Engineer: The target is an ester cyclase from a Chloroflexota bacterium: MTSAYRDSVERITKMFSTGDTSTAAAVLAPNYLDHQGLGEPVQGSGGFEDVVAAARRSYDELAVRIVDAVAEGDKIAVRLRWNGRRGGKAVVRETIDLLRLENGKVVEHWGSHLWTSEESAGGAPSQG

The starting nanobody, numbered sequentially rather than by an antibody scheme, is: EVQLVESGGGLVQAGGSLRLSCVASGITIENDVLAWYRQPPGNERDWVATIFDTKTRYADSVKGRFTVSRDNAKNTLYLQMNSLEPEDTATYYCWDYWDYIWGQGTLVTVSS

Folding the sequences together gives this model.
Amino acid sequence: MTSAYRDSVERITKMFSTGDTSTAAAVLAPNYLDHQGLGEPVQGSGGFEDVVAAARRSYDELAVRIVDAVAEGDKIAVRLRWNGRRGGKAVVRETIDLLRLENGKVVEHWGSHLWTSEESAGGAPSQG
Amino acid sequence: EVQLVESGGGLVQAGGSLRLSCVASGITIENDVLAWYRQPPGNERDWVATIFDTKTRYADSVKGRFTVSRDNAKNTLYLQMNSLEPEDTATYYCWDYWDYIWGQGTLVTVSS
């Protein structure tokens, strides 16, 4: 079960990393609810597509990967690493994200920002 | 470094209007997801409105009265608040979605 949940999250991160959301309905339930959304919750594949578009508009060369994962019951918690570029500078951020699965599809998502580090004259991103 | 600086708050009578500004530096607001939040006295911070690309979203309590917009040339986010009610009294914050950065806030007081 843990590997199947991780596979679902990897498909989500791939949609962020590539911008190709054509398979969103295969991964997300029709009643999917993203509590973080875009400042307020979003729903369904359309809501998810809006979040992907927003992230990719904010940063070039966006790549998202799972750094850590813990699963129990119907939930998986992941630590995600987001890499991209803004204004020609490398940006790294990490988030913690909780997803609930039902019948092999993601039905809910909660997330929170952990930290952001941006390339500057003074330093490189400080976290691995 | 990303900075957001709000202004335009003040005292206004019910039924009046105000326009809040949020000047951004360290980001290009045209390509970003930006939001307004407000914190009524003694209460939690509530979402008001979000703008990204050409799309806008509003809390039910402000729909039809508030308009979020931006001026890309000035790198400034706006919140036009019309038909103000005493319940709109709050400190208003602009917020950068991606970096989780808040401005310092600007106080709006609506008297009855």
């Amino acid at each position: 079960m843990t590997s199947a949940y991780r596979d679902s999250v990897e498909r989500i991160t791939k949609m962020f990393s590539t911008g190709d959301t054509s398979t969103a309905a295969a991964v997300l339930a029709p009643n999917y609810l993203d509590h973080q959304g875009l400042g307020e919750p979003v729903q369904g594949s359309g809501g998810f597509e809006d979040v992907v578009a927003a992230a990719r508009r904010s940063y070039d060369e966006l790549a998202v990967r799972i750094v850590d994962a813990v699963a129990e019951g119907d939930k998986i918690a992941v630590r995600l690493r987001w890499n991209g570029r803004r204004g020609g500078k490398a940006v790294v951020r990490e988030t913690i994200d909780l997803l609930r699965l039902e019948n092999g599809k993601v039905v809910e998502h909660w997330g929170s920002h952990l930290w952001t580090s941006e390339e500057s004259a003074g330093g490189a991103p400080s976290q691995g | 470094e990303v900075q957001l600086v709000e202004s335009g708050g003040g005292l206004v009578q019910a039924g009046g209007s105000l326009r809040l500004s949020c000047v951004a530096s360290g980001i290009t607001i045209e390509n970003d997801v930006l939001a307004w939040y407000r914190q009524p006295p003694g209460n939690e911070r509530d979402w008001v409105a979000t703008i990204f690309d050409t799309k806008t979203r509003y809390a039910d309590s402000v729909k039809g009265r508030f308009t979020v917009s931006r001026d890309n040339a000035k790198n400034t986010l706006y919140l036009q608040m019309n038909s103000l009610e005493p319940e709109d009294t709050a400190t208003y914050y602009c917020w950068d979605y991606w970096d989780y950065i808040w401005g310092q806030g600007t106080l709006v007081t609506v008297s009855s």

Analyst: All structures and binding outcomes here come from a model, not from measurement.

Engineer: What does Y100G in the binder's CDR3 do?

Analyst: Predicted binding stays about the same. Y100 rests against target H113, while glycine has no steady partner, so the ring seems dispensable here. The starting design remains the parent sequence.

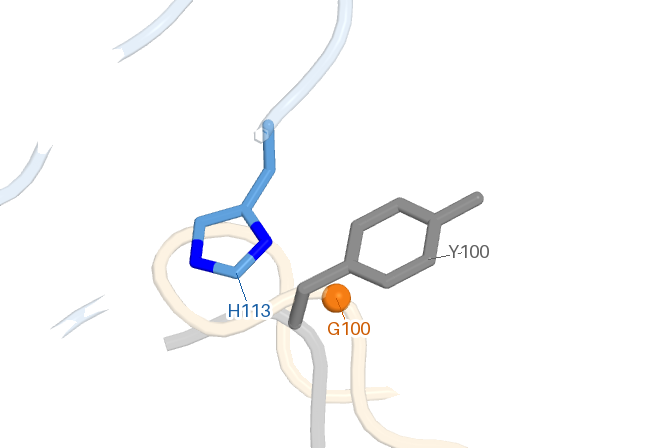
Y100G beside target H113, with the old side chain gray, the new one orange and target residues blue. The close-ups each come from a single predicted structure, whose polar contacts are dashed; only those that persist from model to model count as bonds in the text.

Engineer: And D32S, in CDR1?

Analyst: The variant is about as likely to bind, by the model. Serine only grazes target S58, giving up the aspartate's hydrogen bond, while binder R57 gains a salt bridge to target E40. The change is not kept.

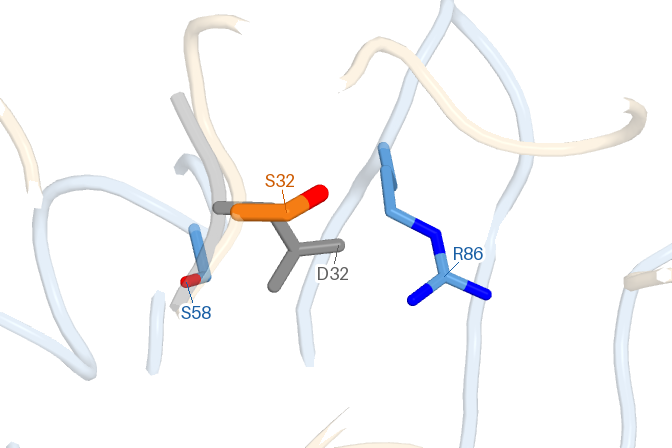
D32S with target S58 and R86.

Engineer: What about K55M+W98D?

Analyst: It is expected to be a far weaker binder. In the parent sequence, K55 in CDR2 pairs with target D50, and W98 in CDR3 lies against target A55, Y59 and R93. The variant cannot be placed reliably, so its contacts are unknown. Losing the positive charge, trading a large ring for an acid, or both could be responsible.

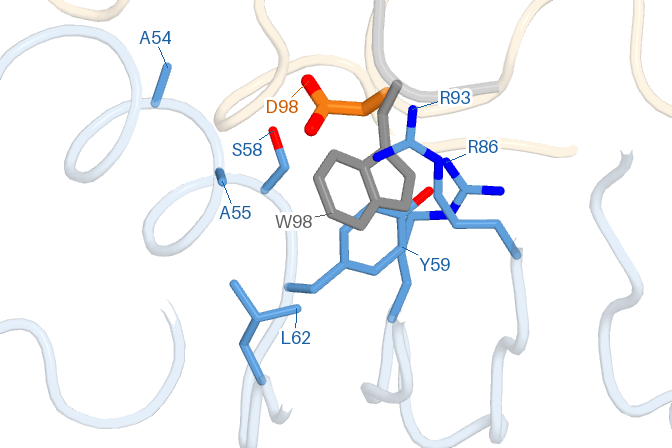
W98D laid onto the parent sequence's pose, with target A55, Y59, R86 and R93.

Engineer: How does D32G+Y100F fare?

Analyst: The model finds it no more or less likely to bind, and the parent sequence stays. Phenylalanine preserves the contact with target H113, while glycine loses the hydrogen bond to target S58, which again looks optional.

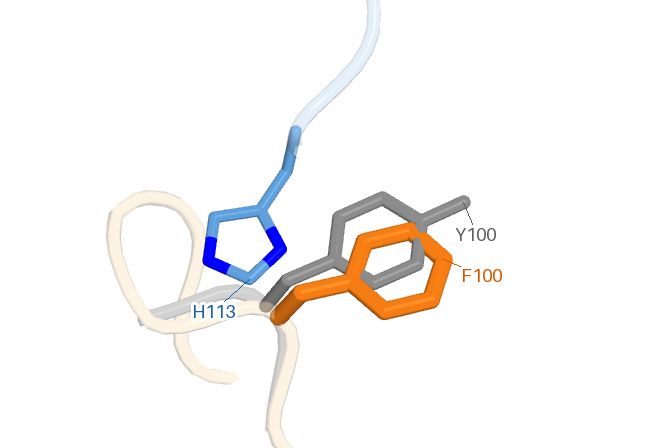
Y100F next to target H113.

Engineer: What happens with V33T in CDR1?

Analyst: This variant is more likely to bind, by the model, and becomes the parent sequence. Valine sits against target L38 and A54; threonine, similar in size but polar, only brushes them and S58. Target R57 trades a hydrogen bond with binder E30's backbone for one with binder N31, and is no longer near the like charge of binder R70. The benefit may come from that local rearrangement.

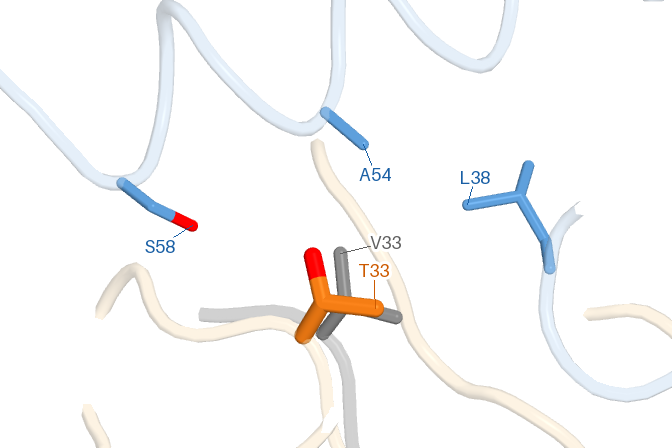
V33T among target L38, A54 and S58.

Engineer: The binder has its own R57, in CDR2. What does R57G do?

Analyst: A weaker binder is expected, so arginine stays. It hydrogen-bonds to the backbone of target E40 and P41, whereas glycine hardly reaches E40. Binder D99 also loses hydrogen bonds to target Y59 and T116, so the cost may extend beyond this loop.

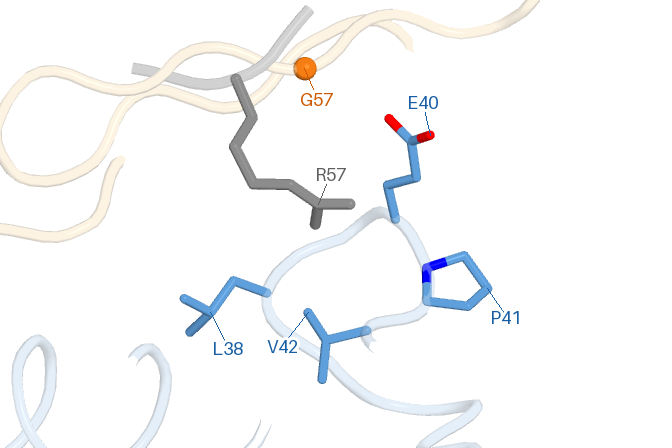
Binder R57G with target L38, E40, P41 and V42.

Engineer: And Y97R+Y100E, both in CDR3?

Analyst: The pair is expected to make a stronger binder, and both changes join the parent sequence. R97 keeps the tyrosine's contact with target L38 and its hydrogen bond to the G37 backbone, and adds one to Q36, despite lying near the positive target R93. E100, like the tyrosine in this parent sequence, bonds to target Q36 and touches H113, but also bonds to the H113 backbone. These additions plausibly outweigh the loss of binder R57's bonds to the target backbone, though neither change can be credited alone.

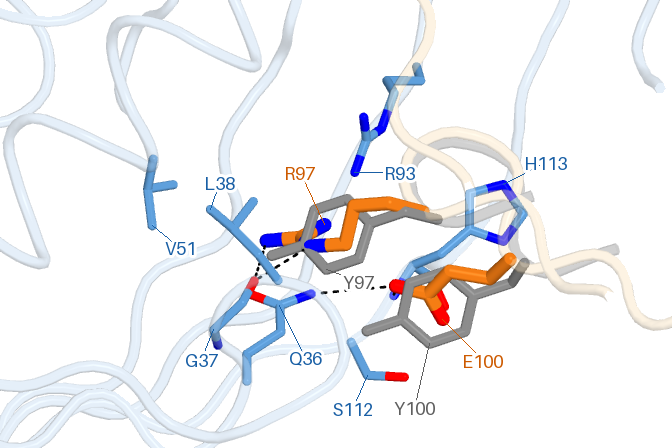
Y97R+Y100E with target Q36, G37, L38, R93 and H113.

Engineer: What follows from R97H?

Analyst: By the model, binding becomes far less likely. Histidine retains the contacts with target G37 and L38 but not Q36, and binder E100 loses its bond to Q36 too. Removing the like charge near target R93 apparently does not make up for the shorter reach.

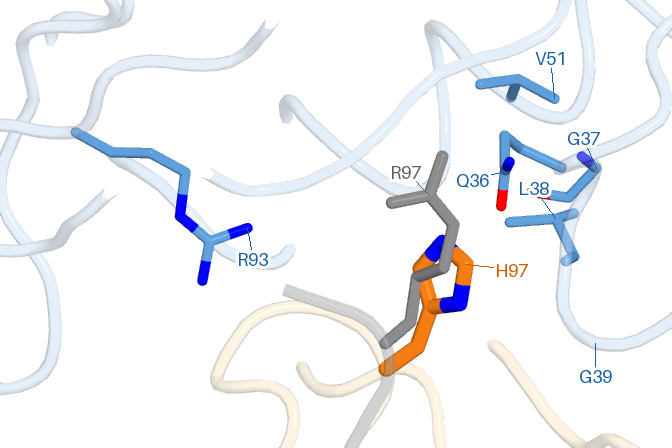
R97H with target Q36, G37, L38 and R93.

Engineer: How about T33G+W98Y?

Analyst: That is expected to be a much weaker binder. Glycine gives up threonine's light contacts. Tyrosine still lies on target A54, A55 and S58, but lacks tryptophan's contacts with Y59 and W82 and its hydrogen bond to S58. The smaller ring may underfill the site, or glycine may loosen CDR1; this variant cannot separate the two.

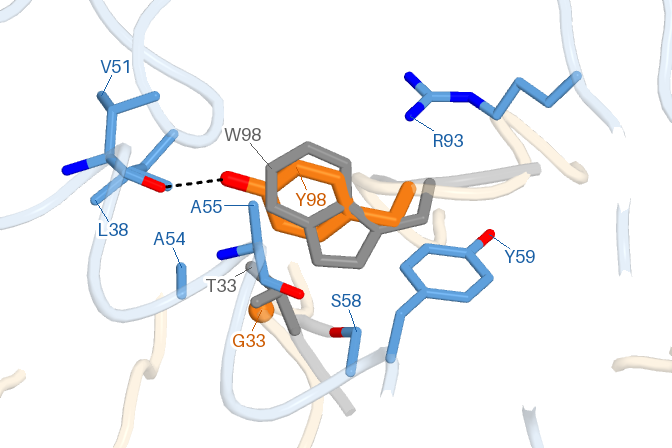
T33G+W98Y with target L38, A54, A55, S58 and Y59.

Engineer: What does R97V give?

Analyst: A variant far less likely to bind, by the model. Valine touches target L38, but its short, nonpolar side chain cannot make arginine's hydrogen bonds to Q36 and G37. Hydrophobic contact alone seems insufficient here.

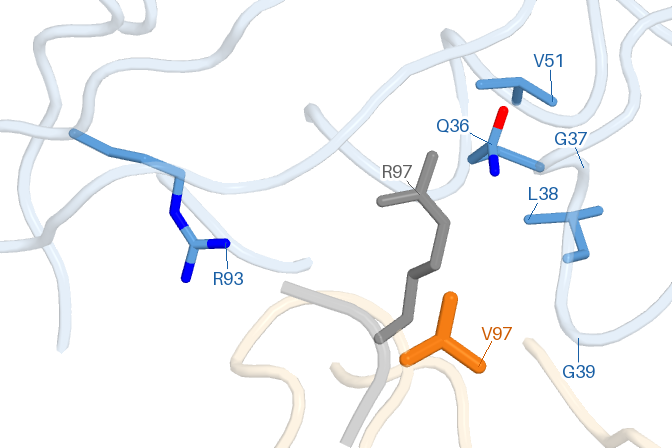
R97V near target Q36, G37, L38 and R93.

Engineer: And D53P, in CDR2?

Analyst: The expectation is a far weaker binder. D53 lies against target R57 and forms a salt bridge with it. Proline removes the charge and constrains the backbone, and either could matter, but the model offers no dependable placement to inspect.

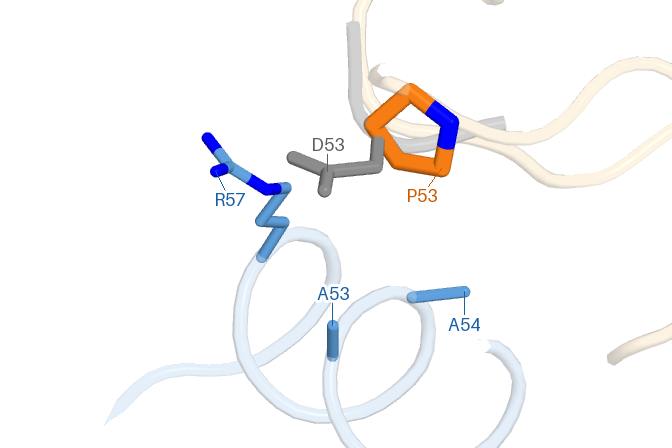
D53P with target A53, A54 and R57.

Engineer: What about its neighbor, with F52L?

Analyst: Expected binding is essentially unchanged, and F52 stays. Phenylalanine covers target L38, D50 and A54, while leucine reaches only A54. New CDR3 contacts with target R93, H113 and T116 may compensate.

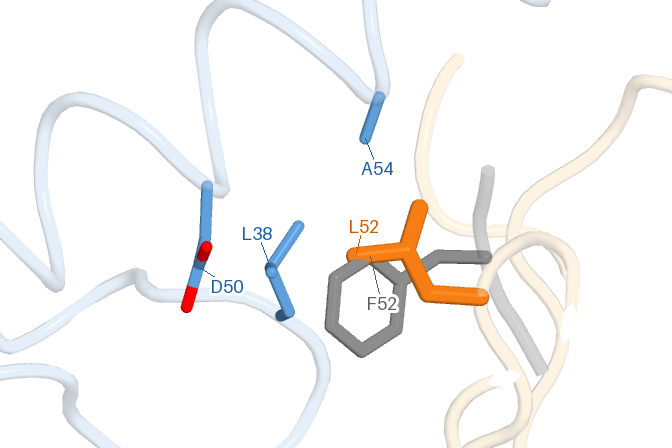
F52L with target L38, D50 and A54.

Engineer: And F52R at the same position?

Analyst: The model makes it far less likely to bind. No trustworthy complex emerges, so there are no new contacts to compare. Since leucine is tolerated, the patch at target L38 and A54 probably prefers a hydrophobic partner to a charged one, even with the acidic D50 nearby.

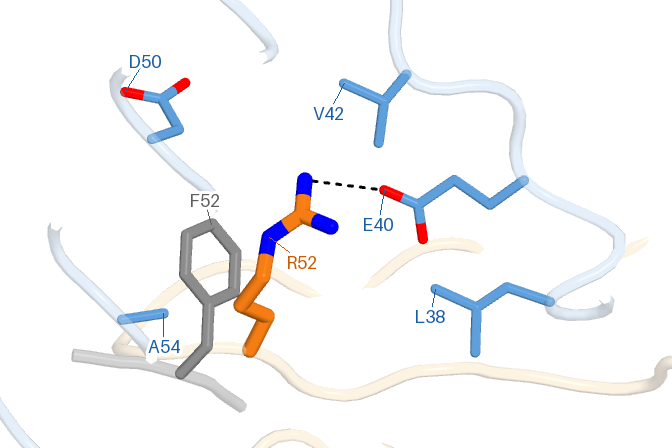
F52R with target L38, E40, D50 and A54.

Engineer: How does T33I compare with the parent sequence?

Analyst: It is expected to be a much weaker binder. Isoleucine presses on target L38 and A54, which threonine only skims, and binder R70 is again near the like charge of target R57. More hydrophobic contact is not automatically useful: with valine also behind threonine, this position seems to suit a small polar residue.

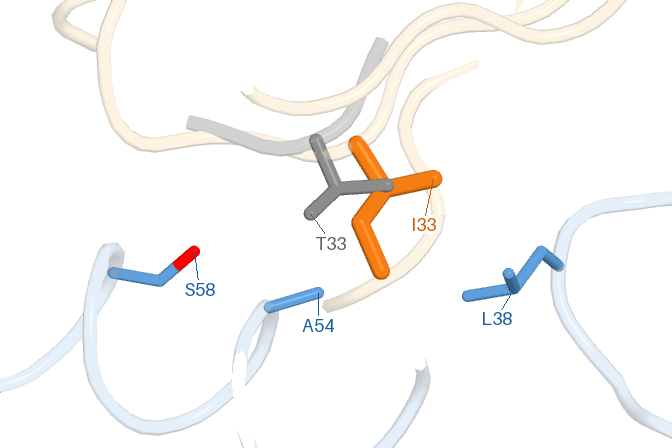
T33I beside target L38, A54 and S58.

Engineer: What does N31D do in CDR1?

Analyst: It leaves the modelled chance of binding about level and is not kept. Aspartate replaces asparagine's hydrogen bond to target R57 with a salt bridge and still holds target S58 through its backbone, apparently an even exchange.

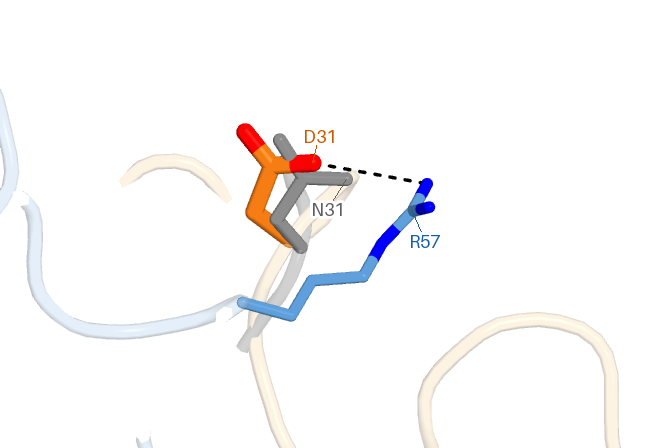
N31D next to target R57.

Engineer: What about R97T?

Analyst: Binding is far less likely, by the model. Threonine has no lasting target contact in place of arginine's hold on Q36, G37 and L38, and binder E100 loses its hydrogen bonds to target Q36 and H113. As with histidine, polarity without length seems inadequate.

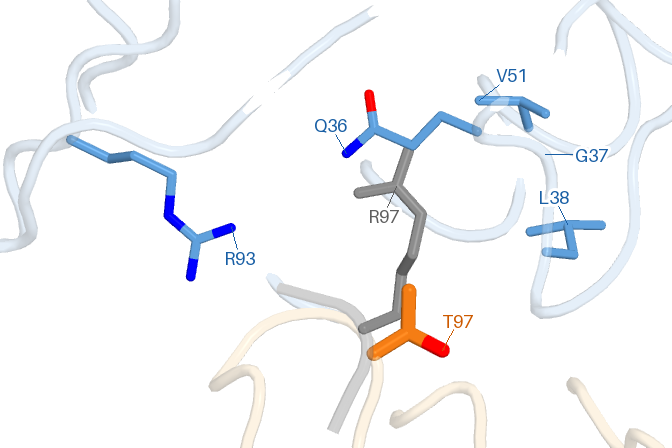
R97T with target Q36, G37, L38 and R93.

Engineer: And D99G, in CDR3?

Analyst: Neither a stronger nor a weaker binder is expected, so D99 stays. Glycine loses the salt bridge to target R86, which therefore looks optional. Binder E100 also loses its bonds to target Q36 and H113, suggesting that their loss alone does not explain the outcomes at position 97.

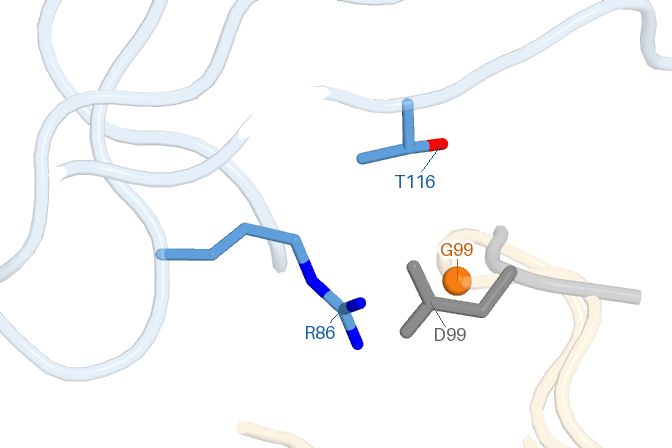
D99G with target R86 and T116.

Engineer: What happens with K55R in CDR2?

Analyst: The variant is more likely to bind, by the model, and becomes the parent sequence. Both residues form a salt bridge with target D50. Elsewhere, binder W98 gains contact with target R93, and binder D99 gains hydrogen bonds to target H113 and T116. Arginine's longer reach and broader charged group may let the binder settle differently, though the local contact does not explain the gain.

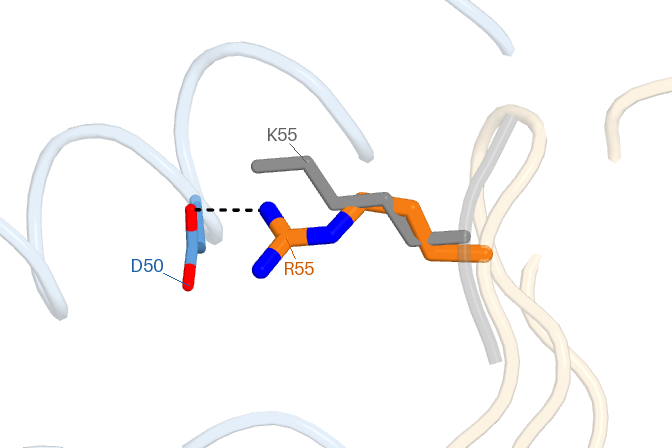
K55R beside target D50.

Engineer: How about T33V+T50Y?

Analyst: A far weaker binder is expected. Valine sits more firmly on target L38 than threonine does. In CDR2, tyrosine also touches L38 but loses T50's hydrogen bond to its backbone, and the W98 packing against target R93 disappears. The bulky ring may shift the binder, but the variant also undoes the favorable V33T, so the cost cannot be assigned to one change.

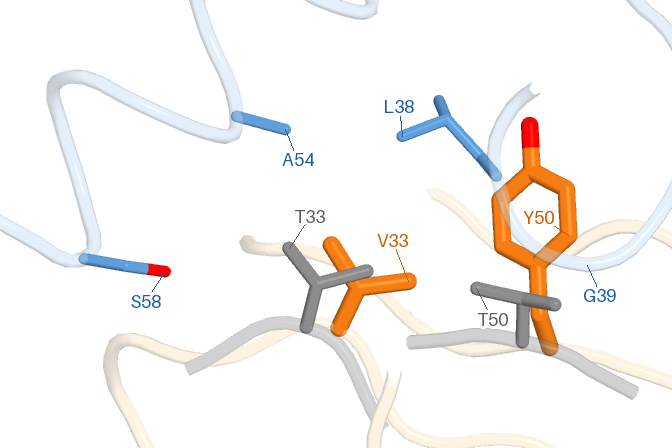
T33V+T50Y with target L38, G39, A54 and S58.

Engineer: Which design is best overall?

Analyst: The one carrying V33T+K55R+Y97R+Y100E. It is expected to be a far stronger binder than the start, and its interface is predicted with confidence. Its sequence is: EVQLVESGGGLVQAGGSLRLSCVASGITIENDTLAWYRQPPGNERDWVATIFDTRTRYADSVKGRFTVSRDNAKNTLYLQMNSLEPEDTATYYCWDRWDEIWGQGTLVTVSS

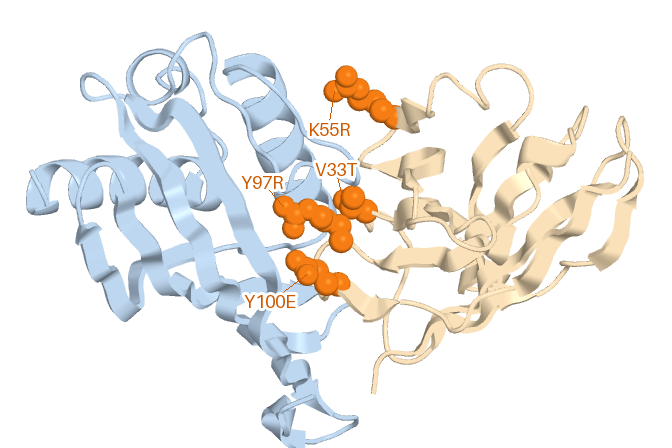
The final complex, with the target pale blue, the binder pale orange and side chains that differ from the start as orange spheres.

Engineer: What does this target want from a binder?

Analyst: At the target's Q36 to E40 loop, the predictions favor a long hydrogen-bond donor at binder position 97: arginine, accompanied by E100, does far better than histidine, valine or threonine. Binder Y37, W47, T50 and W95 also line that loop, though none is changed on its own.

Along the target's D50 to S58 helix, they favor complementary charges: binder D53 facing target R57, and binder arginines at 55 and 57, which both pair with target D50 in the final design. They also favor a hydrophobic residue at binder position 52 and a small polar threonine at 33. Binder W98 spans the helix and target Y59 and R93 and looks worth keeping, although it is only ever changed alongside another residue.

Binder positions 31, 32 and 99 tolerate the substitutions tried. The predictions argue against shortening 97 or 57, a positive charge at 52, proline at 53 and hydrophobic bulk at 33.